# Side chains at the interface of a minibinder and TsaE

The binder covered a stretch of TsaE where two loops, a short piece of strand and a helical patch present aromatic and other nonpolar side chains among charged ones. TsaE, here from Pseudomonadota, is a tRNA threonylcarbamoyladenosine biosynthesis protein. All structures and binding outcomes described here were computed, and none was measured.

Target sequence: MNVFLADEAETLAFAGRFFAERVRPGWVVYLHGQLGAGKTTFVRGCLRATGYQGIVKSPTYTLVEEYRLDNGLTLYHFDLYRLNDSSELEWMGIRDYFRPDSIAFIEWPERGAGLLPAPDAEVALKPQGQGRVIGLTEASSTTAD

Starting binder, 72 residues: NIEEEVEKAYRELMEEMKIFMELSKDPEEHKAVYKYIRDKIRKAKESDDPEVVKKAQEKAIEEIRELVKQLQ

The binder's first helix ran from target Tyr61, past Arg82 and Asn84, to Trp91. Its second helix ran back from target Trp91 and Met92 toward the loop spanning Lys57 to Leu63. Each step made one swap in the current lead, the best design up to that point.

## The Trp91 patch and Arg82

Step 1 was H30M in helix 2, where the binder's histidine only grazed target Trp91. Predicted binding was reduced. Methionine did settle against Trp91, but binder Ile41 lost target Thr62 and binder Arg42 lost target Glu65, suggesting that the local gain shifted the rest of the helix.

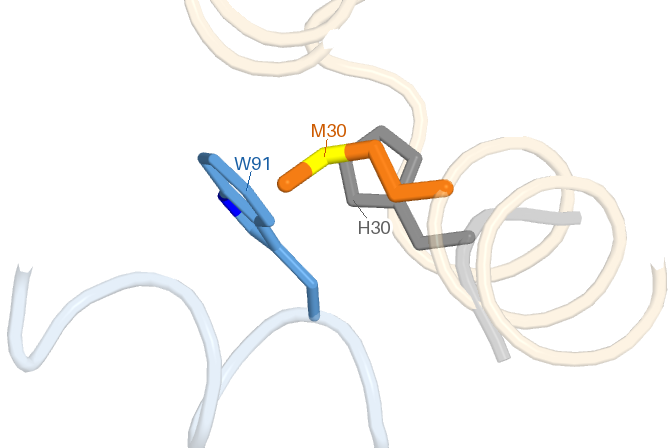
H30M beside target Trp91, with the old side chain in gray, the new one in orange and the target in blue. Each close-up shows one of several predicted models, with close polar atoms joined by dashes; some don't hold up in repeat predictions, and the text doesn't count them.

Step 2, Y34L, replaced a helix 2 tyrosine that lay against target Leu63, Glu88, Trp91 and Met92 and hydrogen-bonded to Glu88. The swap was predicted to be severely damaging, and the binder could no longer be placed reliably. Leucine probably could not fill the space left by a broad, flat ring.

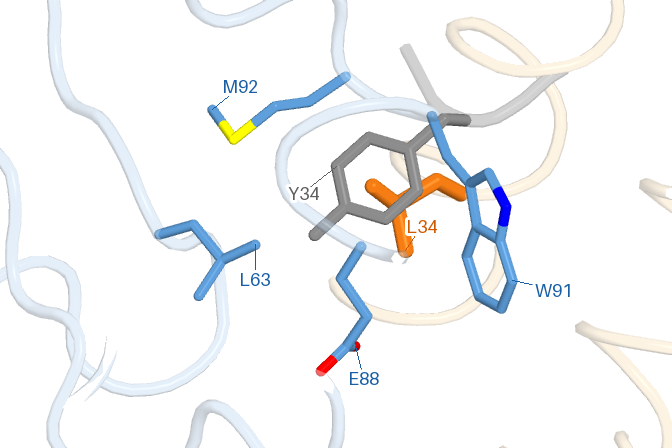
Y34L with target Leu63, Glu88, Trp91 and Met92.

In step 3, E7L changed a helix 1 glutamate that formed a salt bridge with target Arg82. The variant scored below the current lead. Leucine still touched Arg82 but could not pair with its charge, the likely cost. Binder Tyr34 also lost target Leu63, and binder Lys45 lost its hydrogen bond to the backbone of target Thr60.

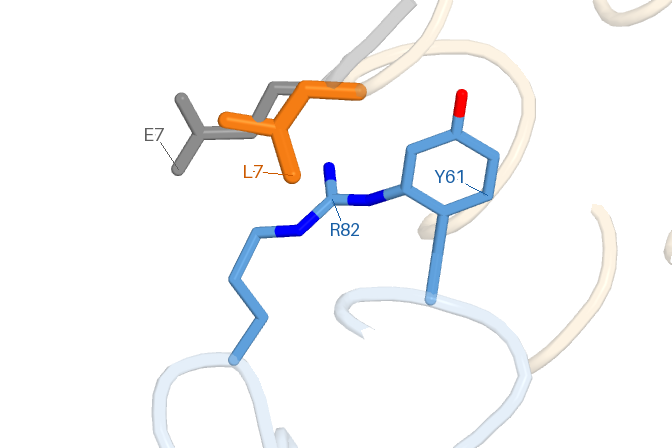
E7L with target Tyr61 and Arg82.

Step 4, Y34I, returned to the tyrosine seated among target Leu63, Glu88, Trp91 and Met92. Predicted binding was sharply reduced. No dependable bound arrangement emerged, so there were no new contacts to read, but hydrophobicity alone appeared insufficient here.

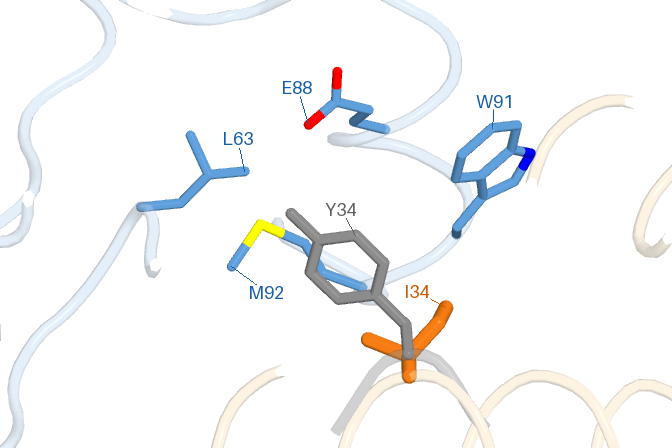
Y34I laid onto the earlier design's pose, with target Leu63, Glu88, Trp91 and Met92.

## The loops carrying Asn84 and Tyr61

Step 5 made R11Y in helix 1, where arginine just brushed target Asn84. This was predicted to be advantageous, and the variant became the current lead. Tyrosine rested against Asn84, perhaps because a rigid ring offers an amide a steadier surface than a flexible arginine does. Removing a positive charge near target Arg82 may also have helped.

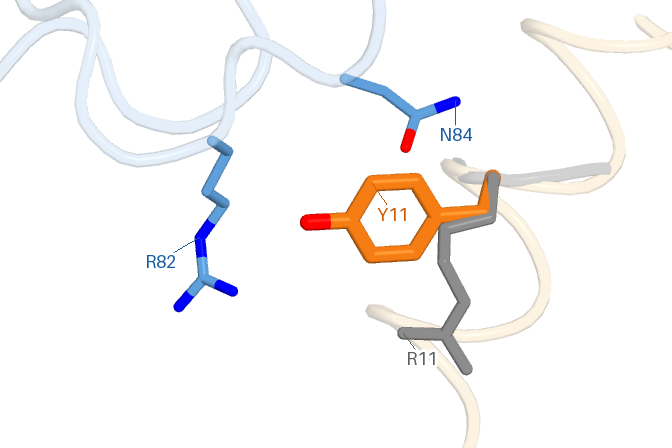
R11Y with target Arg82 and Asn84.

Step 6, Q57M, altered a helix 3 glutamine at the fringe of target Tyr61. Predicted binding was improved, and the swap was carried forward alongside R11Y. Binder Met57 made firmer contact with the tyrosine, plausibly because a pliable, sulfur-containing chain suits an aromatic ring better than a polar amide does.

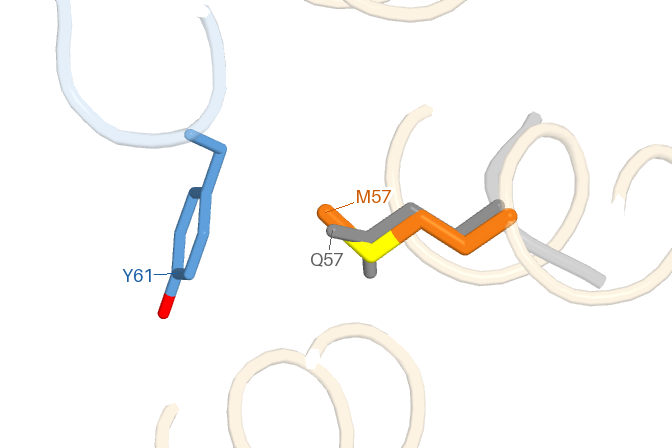
Q57M beside target Tyr61.

In step 7, K45A replaced a helix 2 lysine that hydrogen-bonded to the backbone of target Ser58 and Thr60. It was predicted to impair binding. Alanine made neither bond and only skimmed target Lys57. Binder Tyr34 also lost target Glu88, and binder Ile41 lost target Tyr61, so the lysine probably helped position the whole helix.

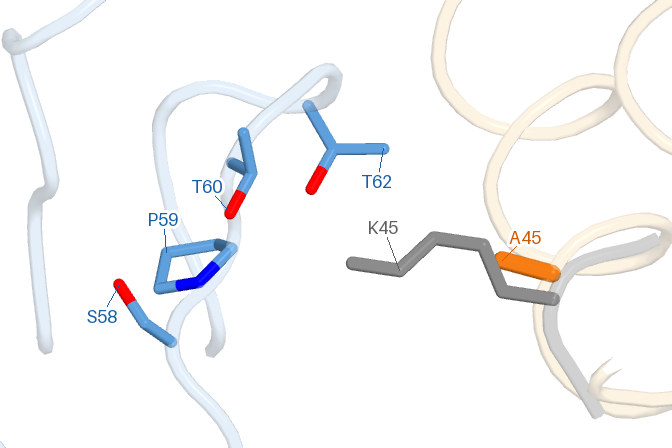
K45A with target Ser58, Pro59, Thr60 and Thr62.

## Around the rings of Tyr61 and Trp91

Step 8 tried I41M, at a helix 2 isoleucine nestled against target Tyr61 and Thr62. The variant scored below the current lead. Methionine kept only a faint contact with Thr62, suggesting that a compact, branched side chain fitted this loop better than a long, flexible one.

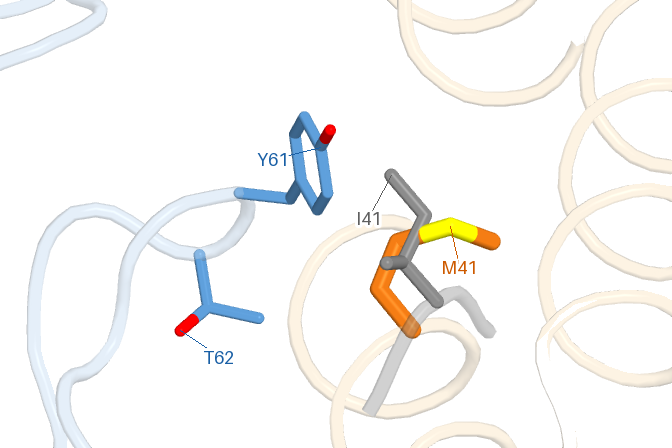
I41M with target Tyr61 and Thr62.

Step 9, M21L, exchanged a helix 1 methionine that leaned on target Trp91. Predicted binding was reduced. Leucine still met Trp91, while binder Ile41 lost target Tyr61 some distance away. The local contacts did not explain the result.

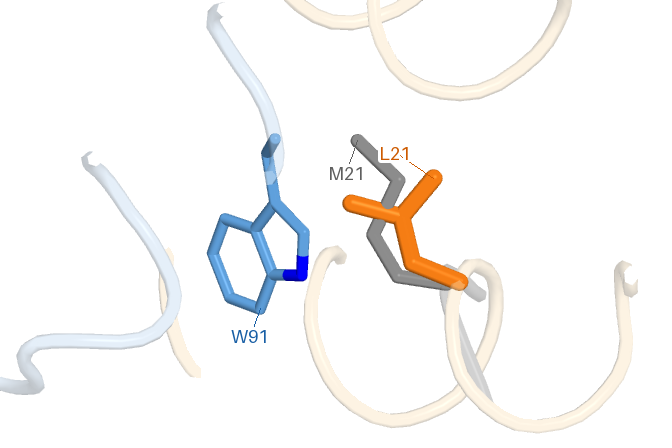
M21L beside target Trp91.

With I41Y, step 10 revisited the isoleucine on target Tyr61 and Thr62. The swap was predicted to be damaging. Tyrosine kept both contacts and added a hydrogen bond to the Tyr61 backbone, yet binder Tyr34 came away from target Leu63 and Glu88. The ring may have displaced the helix, which again pointed to a site shaped for isoleucine.

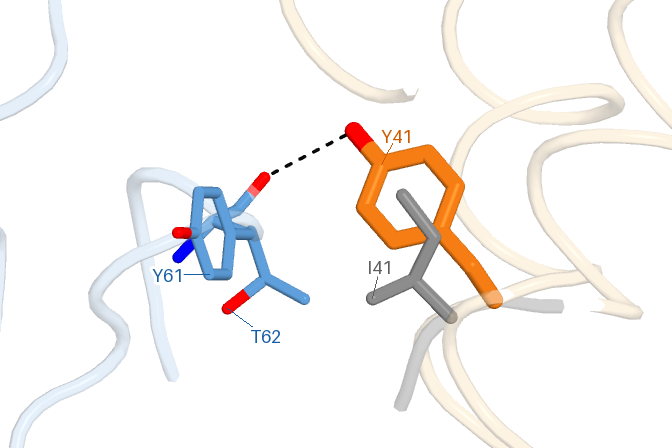
I41Y with target Tyr61 and Thr62.

Step 11, Y34F, removed the hydroxyl from the ring that contacted target Leu63, Glu88, Trp91 and Met92 and hydrogen-bonded to Glu88. It was predicted to improve binding and joined R11Y and Q57M in the current lead. Phenylalanine kept the same neighbours without the hydrogen bond, and binder Arg38 gained contact with target Leu63 and Met92. Binder Tyr10, however, lost its own bond to target Glu88, and binder Ile41 left target Tyr61. The ring seemed to be what mattered, and the hydroxyl may have cost more to strip of water than its bond repaid.

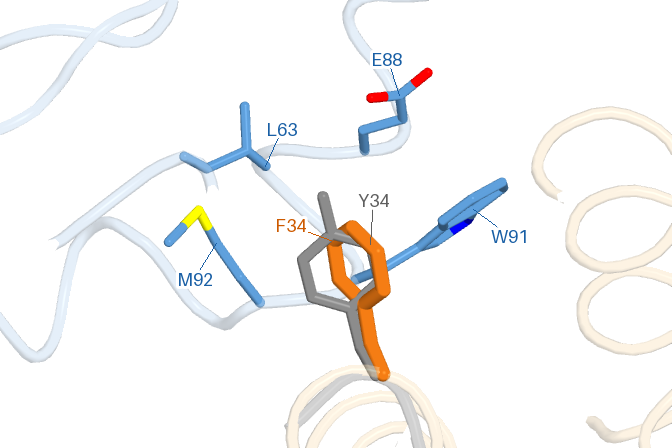
Y34F with target Leu63, Glu88, Trp91 and Met92.

Step 12 applied F34M to that phenylalanine, which touched target Leu63, Glu88, Trp91 and Met92. The result scored below the current lead. Methionine reached only Trp91 and Met92, and binder Arg38 lost its recent gains. New hydrogen bonds from binder Tyr10 and Arg38 to target Glu88 and Tyr97, respectively, did not compensate, nor did binder His30 meeting target Trp91. Spanning this patch probably required an aromatic ring.

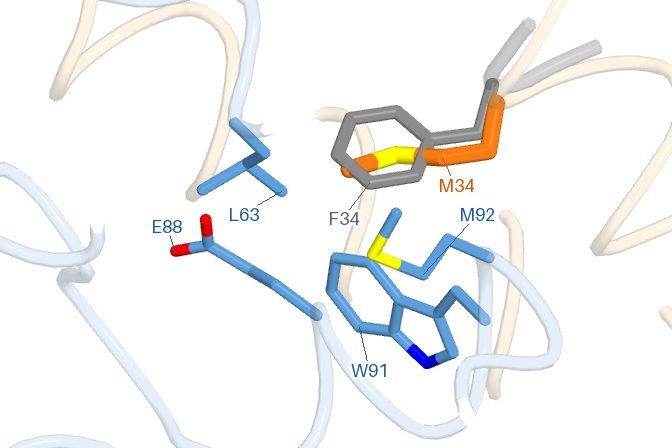
F34M with target Leu63, Glu88, Trp91 and Met92.

## Along helix 2 and the start of helix 1

Step 13 was A32K, at a helix 2 alanine with no lasting target contact. Predicted binding was essentially unchanged, and the swap was not kept. Lysine found no steady partner either, presumably because the position faced away from the target.

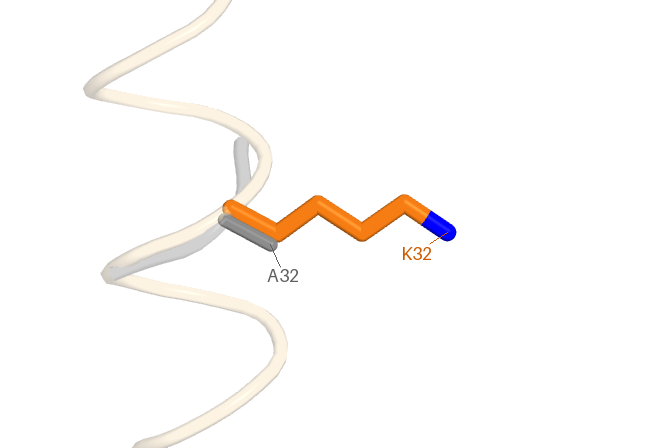
A32K, with no target residue close enough to be drawn.

In step 14, R42L replaced a helix 2 arginine lying along target Thr62 and Glu65. This was predicted to impair binding greatly. Leucine retained only Thr62, while binder Phe34 lost target Glu88 and binder Arg38 traded target Leu63 and Met92 for Val64. Arginine's reach, and perhaps its positive charge near the glutamate, likely steadied this side of the interface.

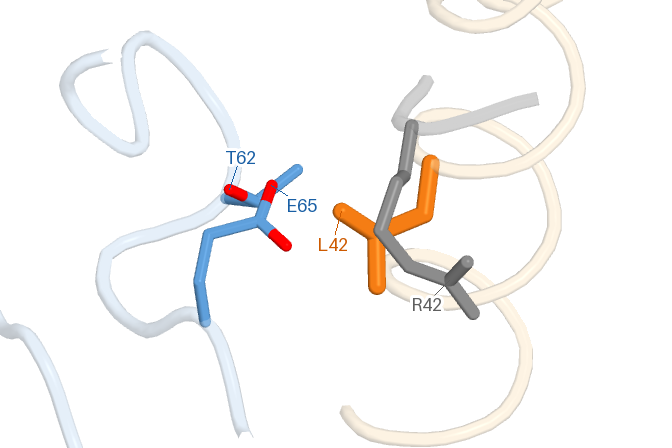
R42L with target Thr62 and Glu65.

Step 15 made K31S in helix 2. The lysine contacted target Met92 and Gly93, formed a salt bridge with Asp96, and shared a backbone-to-backbone hydrogen bond with Trp91. The variant scored far below the current lead. Serine merely grazed Trp91, and binder Arg38 lost target Leu63, although binder Tyr10 regained its bond to target Glu88. Serine has the same backbone atoms as lysine, so the long, charged side chain had probably held the two backbones together.

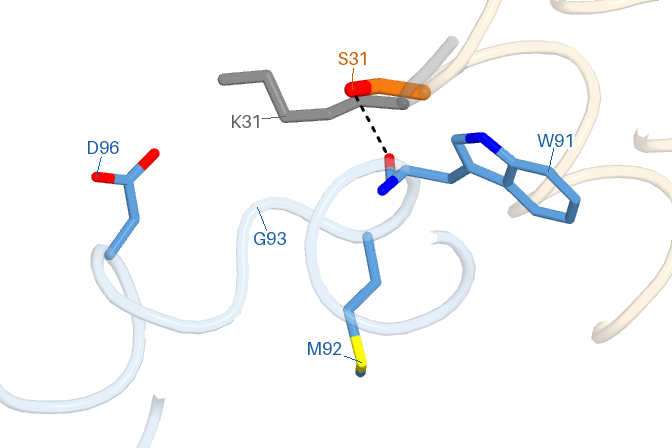
K31S with target Trp91, Met92, Gly93 and Asp96.

Step 16, V6A, shortened a helix 1 valine that sat against target Tyr61. It was predicted to be tolerated, scoring about level with the current lead, and was not carried forward. Alanine hardly reached Tyr61, but binder Val53 now contacted that residue and binder Glu7 gained a backbone hydrogen bond with it, possibly offsetting the loss.

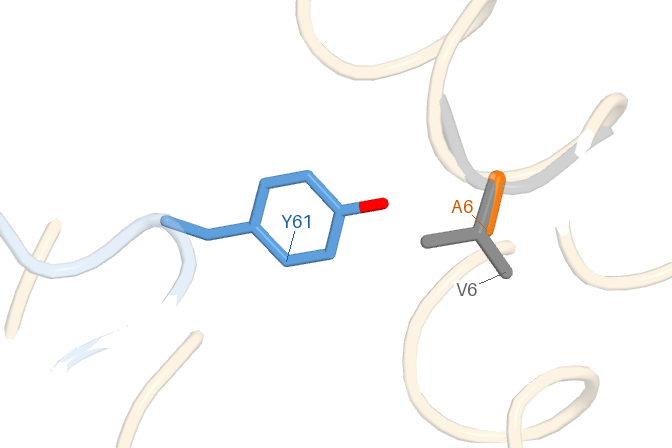
V6A beside target Tyr61.

## The interface as a whole

The best design was R11Y/Y34F/Q57M. It scored far above the starting binder, and its interface was predicted with confidence.

Final sequence: NIEEEVEKAYYELMEEMKIFMELSKDPEEHKAVFKYIRDKIRKAKESDDPEVVKKAMEKAIEEIRELVKQLQ

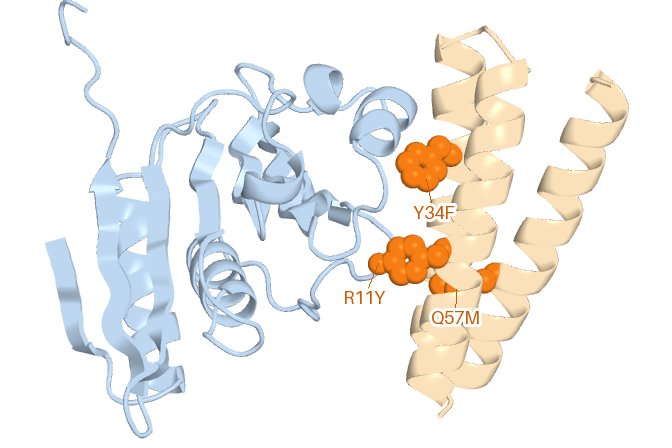
The final complex, with the target in pale blue, the binder in pale orange and the side chains changed by R11Y/Y34F/Q57M as orange spheres.

The predictions favored an aromatic ring at binder position 34, best as phenylalanine, spanning target Leu63, Glu88, Trp91 and Met92. Around it, they preferred methionine to leucine at binder position 21, against target Trp91, and compact isoleucine at 41, against target Thr62. Binder Tyr11 and Met57 turned marginal contacts with target Asn84 and Tyr61 into close ones.

They also favored keeping the binder's charged side chains: Glu7 for target Arg82, Lys31 for target Asp96, Arg42 for target Glu65, and Lys45 for the backbone of target Ser58 and Thr60. Binder positions 6 and 32 each tolerated the one swap tried. The changes to avoid, by these predictions, were an aliphatic residue at 34, a longer or bulkier one at 41, short or nonpolar replacements for those charged anchors, and swaps such as H30M that added a local contact while loosening others along helix 2.